A nanobody against an Mth938-like domain-containing protein

The surface that this nanobody covered on its target, an Mth938-like domain-containing protein, was made mostly of loops, with a strand and parts of helices alongside. It mixed aromatic and aliphatic side chains with charged groups and exposed backbone. Every structure and binding effect described here was computed, and none was measured.

Target sequence: MKITHYSFGKIVINGNEYTQDIIVFHDSVFPSWWRKQGHSLCIEDLGEVLKKDVKILVVGTGAYERMQVPQSLIEELKQRGIETFVYETEKAVAVFNQLLAEGKAVAGAFHLTC

Starting nanobody: QVQLVESGGGLVQAGGSLRLSCTASGYSLSLFSNAWYRQAPGKERELVAAIGTSGRTYYADSVKGRFTISRDNTKNTVSLQMDSLKPEDTAVYYCNARSNSYYEGISGDFWGQGTQVTVSS

Predicted starting complex, target first:
Amino acid sequence: MKITHYSFGKIVINGNEYTQDIIVFHDSVFPSWWRKQGHSLCIEDLGEVLKKDVKILVVGTGAYERMQVPQSLIEELKQRGIETFVYETEKAVAVFNQLLAEGKAVAGAFHLTC
Amino acid sequence: QVQLVESGGGLVQAGGSLRLSCTASGYSLSLFSNAWYRQAPGKERELVAAIGTSGRTYYADSVKGRFTISRDNTKNTVSLQMDSLKPEDTAVYYCNARSNSYYEGISGDFWGQGTQVTVSS
Repeated sequence: MKITHYSFGKIVINGNEYTQDIIVFHDSVFPSWWRKQGHSLCIEDLGEVLKKDVKILVVGTGAYERMQVPQSLIEELKQRGIETFVYETEKAVAVFNQLLAEGKAVAGAFHLTC
Repeated sequence: QVQLVESGGGLVQAGGSLRLSCTASGYSLSLFSNAWYRQAPGKERELVAAIGTSGRTYYADSVKGRFTISRDNTKNTVSLQMDSLKPEDTAVYYCNARSNSYYEGISGDFWGQGTQVTVSS
């Protein structure tokens, strides 16, 4: 699994183009990722991550960081054994690719637009 | 603590122009994604324009081609040039600076008090 391109509103993963928000795992994708509140991430949005043996979550907050990631969510994920890294999406993609290449149990949750 | 102060609002006739400015104290605006929002009476606050840390810009469809967001890092200001103003642009305009990078020690969501823009027909 490798993300080969990201631009505003578009991500390319293993040659497939996606234009909606997405969760990416080492061996699969969860496309058309929809959040309960579009501007703020909550634990209910991460059910697909919690189903898998993920130890690191990289969150892309959008090109202009318009999706918020509350401190309380980061703390809850840590209590569940998941370390969370938060960046604007371009950097989040780069960090995800690096951690995946290092063999880490990483997932990426990416907001593709604002 | 970051403080944001908006200025440049006022009353203008339709077709006219205004330039809003947002000056920050505390930290450099270049460390944040910056945005202008607006809120008309009885409506929800909406994103108008944004500028990322790289300088890339975003505009809502309703203002694209008429509004220009810019940042001057030497003056620590973010500006919104508003041309071809319409009565529908009447709102309180708010400056926002946001960073979600909690692990880097710089995080927050800061808002100005707002500046009124009124466009008469």

Numbering runs sequentially along each chain and follows no antibody scheme. At the start, the binder's CDR1 and CDR2 loops lay against the target's Tyr64 and Glu65, while CDR3 ran from the target's Arg66 toward Ile74 and Lys91. Each round made swaps in the incumbent, the best binder so far, and was judged against it.

Round 1 paired Ser33Tyr in CDR1 with Ile51Phe in CDR2, and computed binding stayed about level. Ser33 had touched the target's Tyr64 and Glu65 and hydrogen-bonded to the latter, whereas tyrosine only rested against Glu65. Ile51 had grazed the target's Tyr64, and phenylalanine found no lasting partner. The binder also sat differently, which may be how it accommodated the rings. The starting design remained the incumbent.

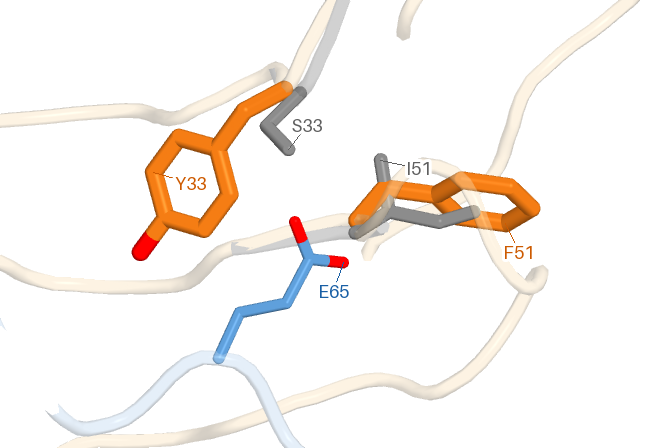
Ser33Tyr and Ile51Phe near the target's Glu65, with the old binder overlaid on the new pose, old side chains gray, new ones orange and target residues blue. Throughout, dashed lines are the polar contacts of just the one model drawn; only those that persist from model to model count as bonds in the text.

Round 2 made Asp109Ser in CDR3, for a large predicted loss. Aspartate had hydrogen-bonded to the target's Gln68, and the serine variant could not be placed reliably. Serine is shorter and uncharged, so either reach or negative charge may have mattered here.

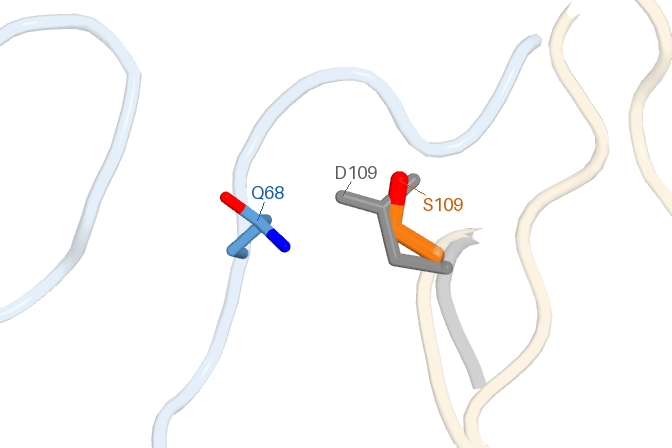
Asp109Ser beside the target's Gln68, with the variant overlaid on the earlier pose.

With Gly52Phe in CDR2 and Asn96Met in CDR3, round 3 was far inferior by the score. Gly52 had lain just within reach of the target's Tyr64, and Asn96 had hydrogen-bonded to the target's Arg66. No dependable pose emerged. A ring may have crowded the glycine site, and methionine is a poor substitute for an amide oxygen facing arginine, but either swap could have been responsible.

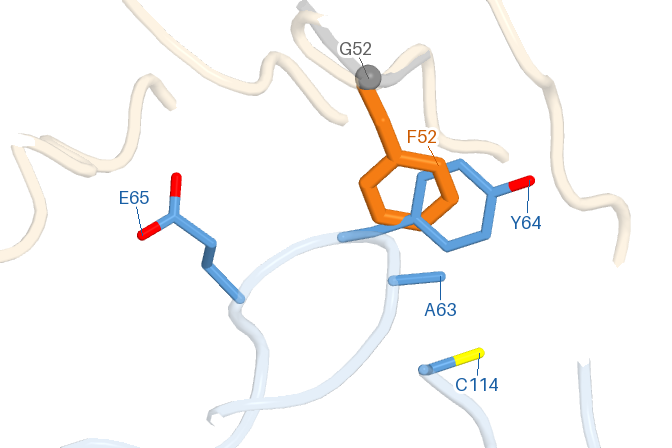
Gly52Phe near the target's Ala63, Tyr64, Glu65 and Cys114, overlaid on the earlier pose.

Round 4 combined Ser33Arg with Thr57Ile in CDR2 and underperformed in silico. Ser33 had bonded to the target's Glu65, and Thr57 had used its backbone to bond to the target's Tyr64. The variant's placement was uncertain. Arginine might seem a natural partner for glutamate, but it would also have brought positive charge near the target's Arg66. Its effect could not be separated from that of isoleucine.

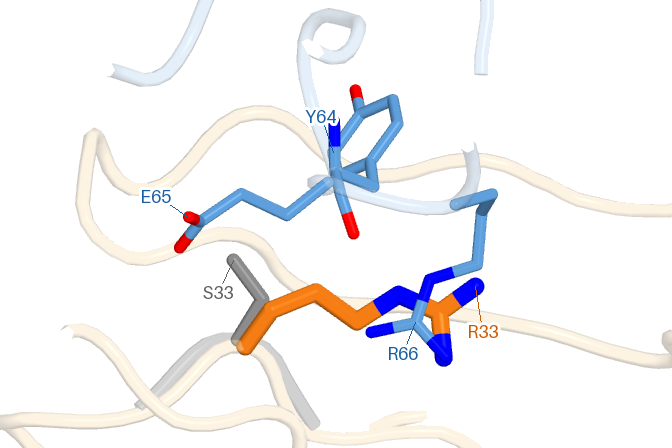
Ser33Arg beside the target's Tyr64, Glu65 and Arg66, overlaid on the earlier pose.

In round 5, Ser33Asp and Ile51Tyr sent computed binding sharply down, and the model gave no trustworthy arrangement. Aspartate put a negative charge where serine had bonded to the target's Glu65, so repulsion was a plausible cause. Tyrosine also added bulk where Ile51 had only brushed the target's Tyr64, and may have contributed.

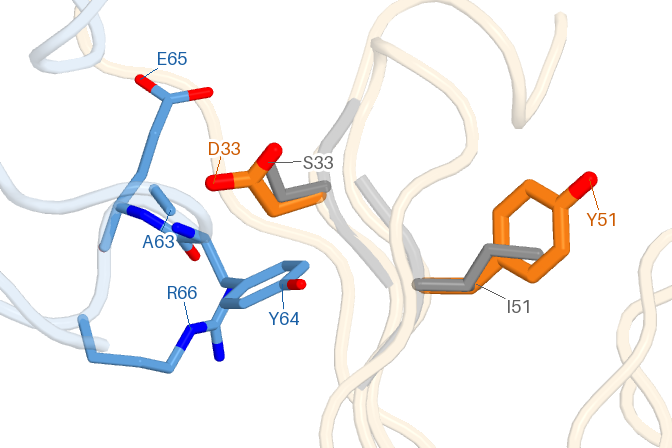
Ser33Asp and Ile51Tyr near the target's Ala63 through Arg66, overlaid on the earlier pose.

Tyr58Leu, alone in round 6, made the nanobody less likely to bind, by the model. This CDR2 tyrosine had nestled against the target's Phe8, Tyr64 and Cys114, and the leucine variant had no well-defined pose. Hydrophobicity alone was apparently not enough for a patch whose aromatic side chains suited a broad, flat ring.

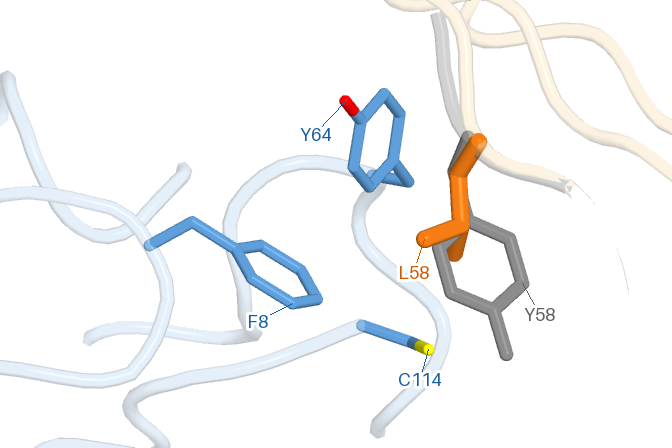
Tyr58Leu with the target's Phe8, Tyr64 and Cys114.

Round 7 brought Asn96Asp and Arg98Gly into CDR3, and the predicted loss was large. Asn96 had bonded to the target's Arg66. Arg98 had bonded to that residue's backbone and lain against both it and the target's Gln68, at the price of placing two positive charges close together. The new pair looked electrostatically attractive but could not be positioned with confidence. Glycine may have removed needed packing or loosened the loop, though aspartate could also have been at fault.

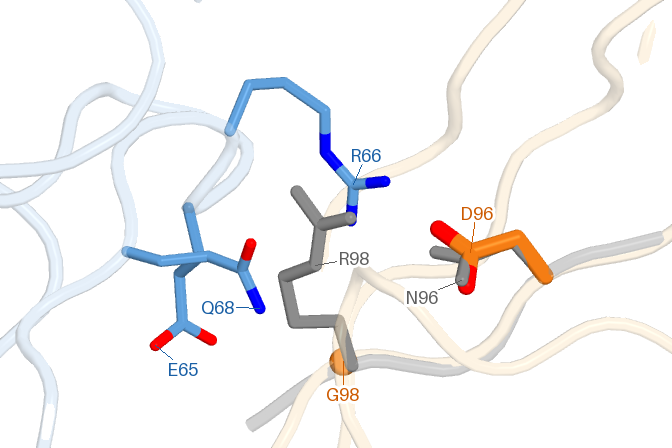
Arg98Gly and Asn96Asp near the target's Glu65, Arg66 and Gln68, overlaid on the earlier pose.

Round 8 tested Asp109Glu, and computed binding went up. The longer side chain gave up the hydrogen bond to the target's Gln68 and only skimmed it. Elsewhere, the binder's Ser33 gained a bond to the target's Arg66, and its Thr53 bonded to the target's Glu65 through both backbone and side chain. Some packing by the binder's Ser33, Leu47 and Ala50 disappeared. The benefit seemed to come from this resettling, and the contrast with serine suggested that an acid at 109 mattered more than the Gln68 bond. This variant became the incumbent.

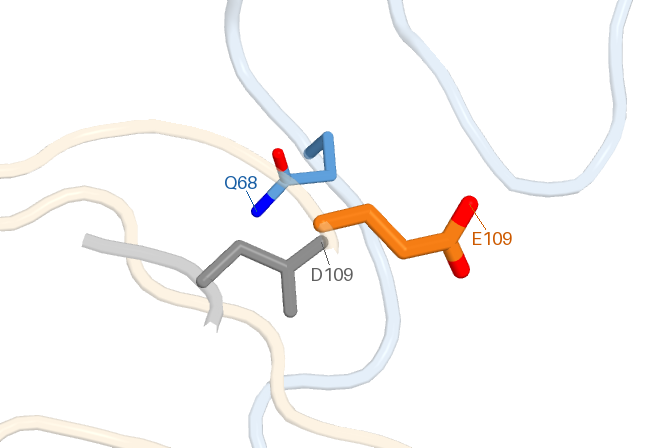
Asp109Glu beside the target's Gln68.

Gly52Ser and Asn96Pro, in round 9, underperformed badly in silico and left the pose unresolved. Gly52 had sat at the edge of the target's Tyr64 and Glu65, where even a small side chain might have been unwelcome. Proline removed the amide that had bonded to the target's Arg66 and could also have distorted the base of CDR3.

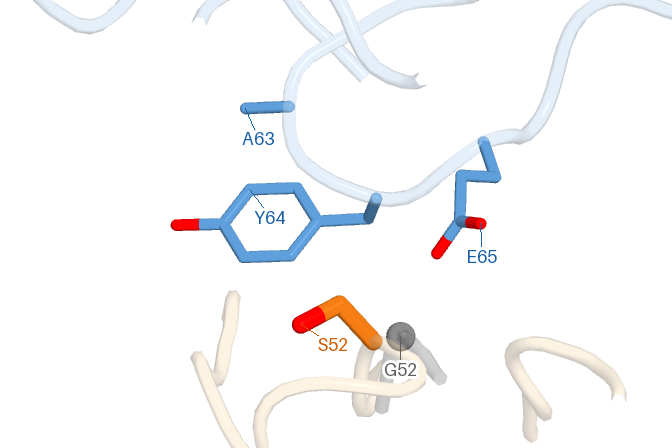
Gly52Ser near the target's Ala63, Tyr64 and Glu65, overlaid on the earlier pose.

Round 10 joined Thr53Gln in CDR2 to Ser99Leu in CDR3, giving a steep predicted loss. Thr53 had held the target's Glu65 by hydrogen bonding and packing, while the backbone of Ser99 had bonded to the target's Gln68. No reliable complex was modelled. Both replacements were larger, and either may have upset a close polar fit.

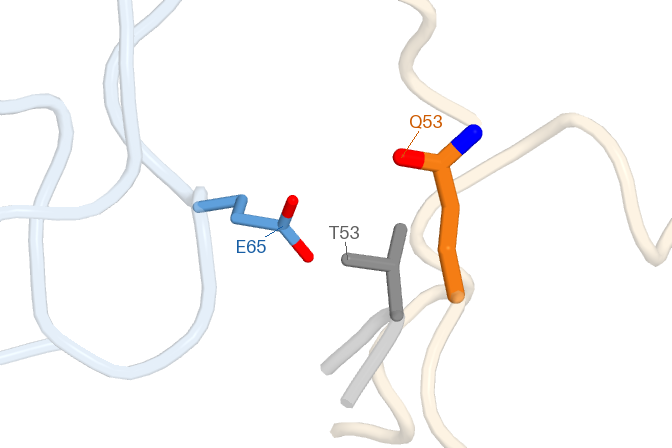
Thr53Gln beside the target's Glu65.

The CDR2 swap Arg56Phe made round 11 far inferior by the score. In the incumbent, Arg56 had leaned on the target's Tyr64 and formed a salt bridge with the target's Glu90. The variant had no convincing pose. Phenylalanine could in principle pack against tyrosine but could not pair with a carboxylate, so the missing charge was a likely cause.

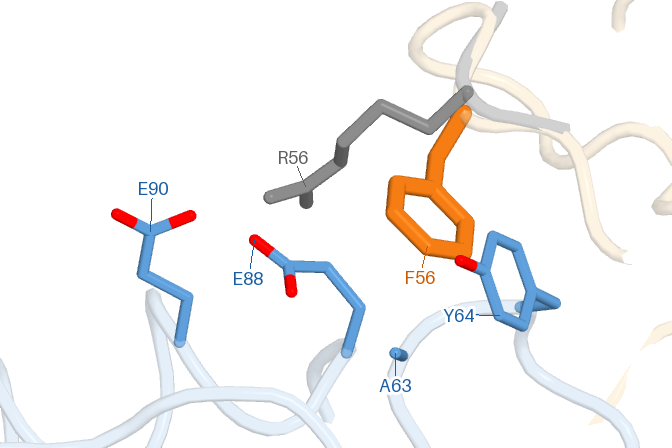
Arg56Phe near the target's Ala63, Tyr64, Glu88 and Glu90, overlaid on the earlier pose.

Round 12 made Glu104Leu in CDR3, with no appreciable change in computed binding. Glu104 had formed a salt bridge with the target's Lys91 in the starting design, but it had no persistent contact in the incumbent, and neither did leucine. The position seemed indifferent to the swap, which was not kept.

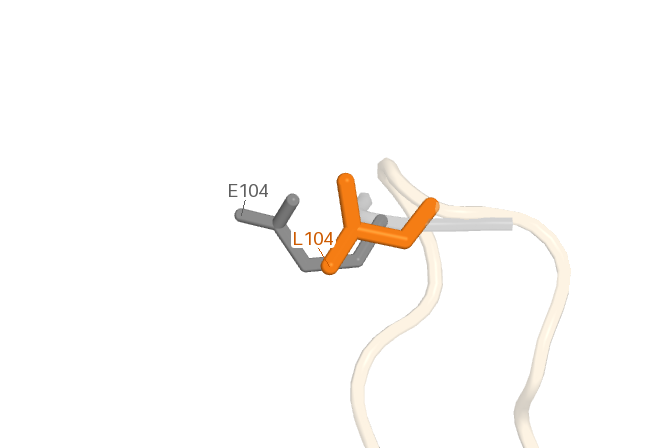
Glu104Leu, with no target residue close enough to be drawn.

Round 13 combined Thr53Ile with Tyr102Arg in CDR3, and the binder became much less likely to bind, by the model. Isoleucine lacked the hydroxyl that Thr53 had offered the target's Glu65. Tyr102 had bonded to the backbone of the target's Val69 and lain across Val69, Pro70, Gln71 and Ile74, a largely nonpolar patch probably ill suited to arginine. The variant's position was uncertain, and the blame could not be divided.

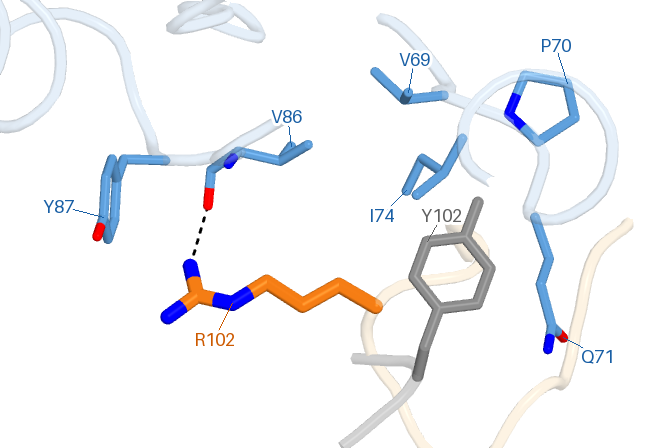
Tyr102Arg among the target's Val69, Pro70, Gln71, Ile74, Val86 and Tyr87.

In round 14, Tyr102Arg came with Gly108Leu, also in CDR3, and computed binding fell a long way, again without a settled pose. The tyrosine ring was lost from the same patch, while leucine added bulk where glycine had only grazed the target's Gln68. The repeated loss cast suspicion on Arg102, although it had not been tested alone.

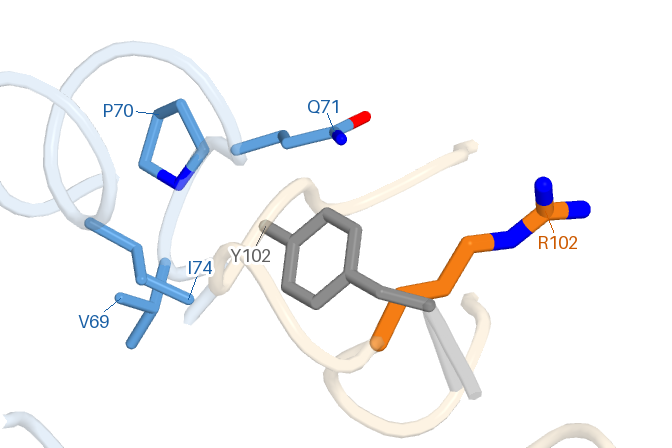
Tyr102Arg near the target's Val69, Pro70, Gln71 and Ile74, overlaid on the earlier pose.

Round 15 paired Arg98Val with Glu104Leu and produced a large predicted gain. Valine kept the packing against the target's Arg66 and Gln68, giving up the bond to the Arg66 backbone but also removing the neighbouring like charge. Leu104 remained out of steady contact. The binder's Glu109 gained a hydrogen bond to the target's His39, while its Asn100 stopped packing against the target's Gln68. Because Glu104Leu alone had changed little, valine probably deserved the credit, by relieving repulsion while still filling space that glycine would have left empty. Both swaps entered the new incumbent.

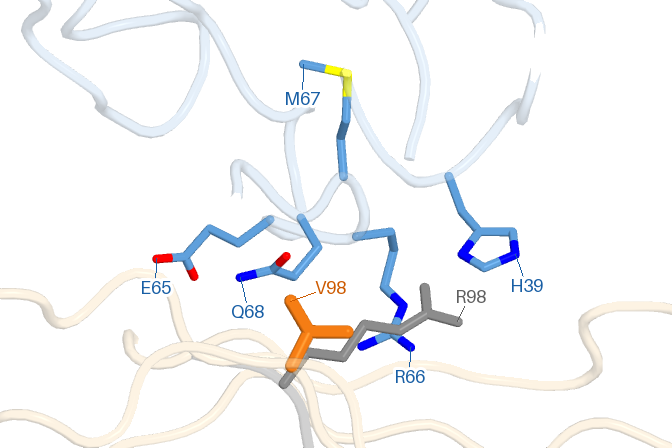
Arg98Val with the target's His39 and Glu65 through Gln68.

Ala50Ser in CDR2, the swap of round 16, was markedly inferior by the score. Alanine and serine alike made only glancing contact with the target's Tyr64 and Arg66, yet the binder's Ser99 and Asn100 lost their hydrogen bonds to the target's Gln68. The local contacts did not explain how one added hydroxyl had such a distant effect.

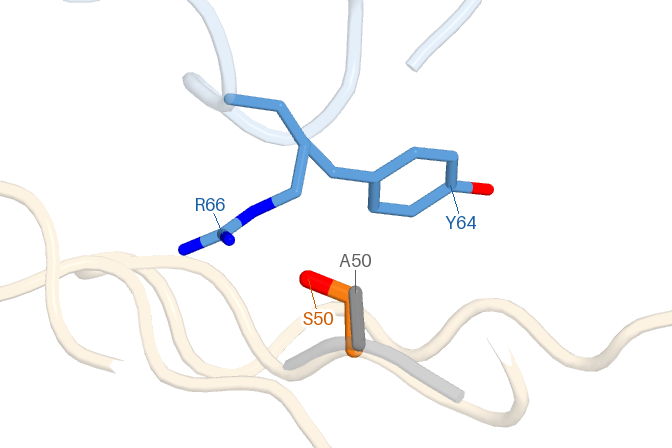
Ala50Ser beside the target's Tyr64 and Arg66.

Round 17 introduced Asn96His and Val98Pro, which greatly underperformed in silico and yielded no credible pose. Asn96 had bonded to the target's Arg66, and Val98 had rested on the target's Arg66 and Gln68. Histidine may have been too bulky for the same bond, or proline may have bent the loop. Every replacement of Asn96 had accompanied a predicted loss, but always with a second swap.

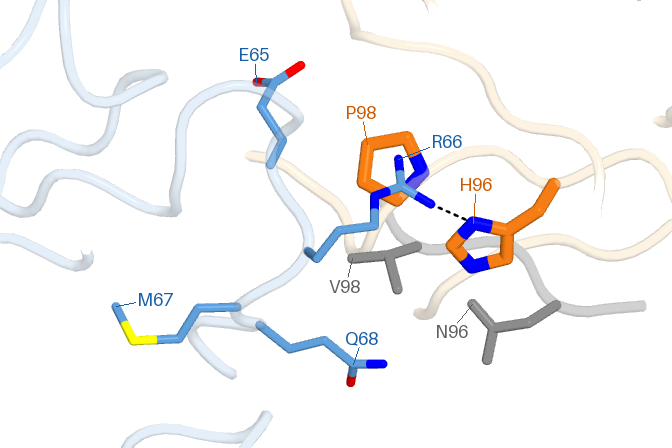
Val98Pro and Asn96His near the target's Glu65 through Gln68.

Round 18 made Ser54Gly in CDR2 and Asn100Ser in CDR3, and computed binding dropped heavily. Position 54 stayed in faint contact with the target's Glu65. Asn100 had bonded to the target's Gln68 and to the backbone of Met67 and Val69, and had touched Val86, whereas serine reached only Val69. The binder's Ser107 picked up bonds to the backbone of the target's Val69 and Gln71, but its Ser99 and Tyr102 lost their bonds to the target's Gln68 and Val69, respectively. Asparagine's amide, both donor and acceptor, may have organized this network, though an effect of glycine could not be excluded.

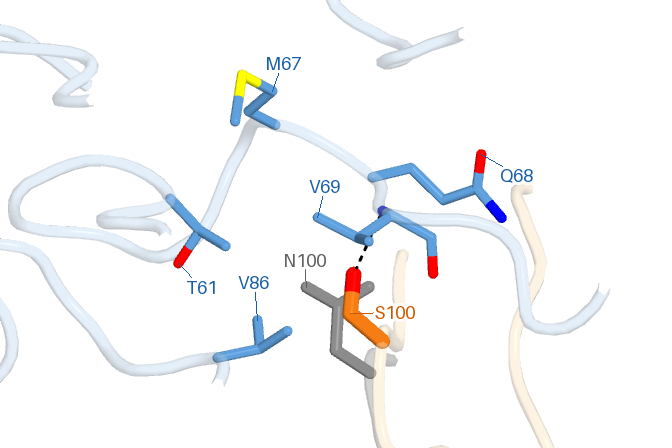
Asn100Ser with the target's Thr61, Met67, Gln68, Val69 and Val86.

Gly52Val and Thr57Ser, in round 19, gave a large predicted loss. Valine packed against the target's Tyr64 and Glu65, which glycine had scarcely reached, but Ser57 lacked the backbone bond that threonine had made to Tyr64. The binder's Thr53 lost its packing on the target's Glu65, and its Ser99 and Asn100 lost their bonds to the target's Gln68. New contacts from the binder's Asn100 and Ser107 did not compensate. Valine may have wedged CDR2 out of position, although the two swaps were not separated.

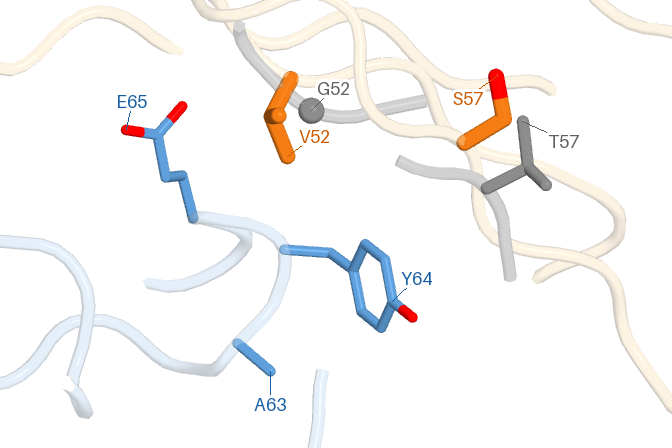
Gly52Val and Thr57Ser near the target's Ala63, Tyr64 and Glu65.

The best design overall was that of round 15, carrying Arg98Val, Glu104Leu and Asp109Glu. It far outperformed the starting nanobody in silico, and its interface was modelled with confidence.

Final nanobody: QVQLVESGGGLVQAGGSLRLSCTASGYSLSLFSNAWYRQAPGKERELVAAIGTSGRTYYADSVKGRFTISRDNTKNTVSLQMDSLKPEDTAVYYCNAVSNSYYLGISGEFWGQGTQVTVSS

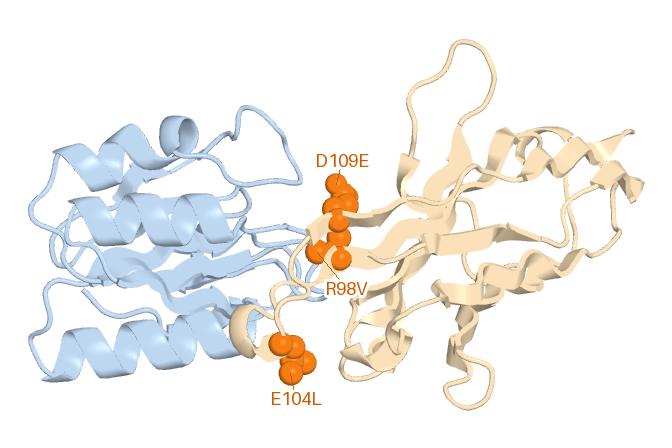
The whole final complex, with the target pale blue, the binder pale orange and the side chains that differ from the start as orange spheres.

The predictions favored a binder that followed the target's loop from Tyr64 to Val69 with compact polar residues. On the binder, Ser33, Thr53 and the backbone of Thr57 engaged the target's Tyr64 to Arg66, and Asn96 and the framework residue Tyr37 also bonded to the target's Arg66. The binder's Ser99 and Asn100 continued the network across the target's Met67 to Val69. Aromatic rings suited the flanks, with the binder's Tyr58 on the target's Phe8, Tyr64 and Cys114, and its Tyr102 on the target's Gln71, Ile74 and Val86.

They also favored a small hydrophobic side chain at binder position 98, glutamate at 109 within reach of the target's His39, and arginine at 56, although its salt bridge was not among the final design's main contacts. Position 104 accepted either glutamate or leucine. The changes to avoid, by the model, were positive charge beside the target's Arg66, loss of the acid at binder position 109 or the ring at 58, and a hydroxyl at 50. With less certainty, because the swaps came in pairs, the predictions also argued against charge at binder positions 33 and 102, any side chain at 52, and replacing Thr53, Thr57, Asn96 or Asn100.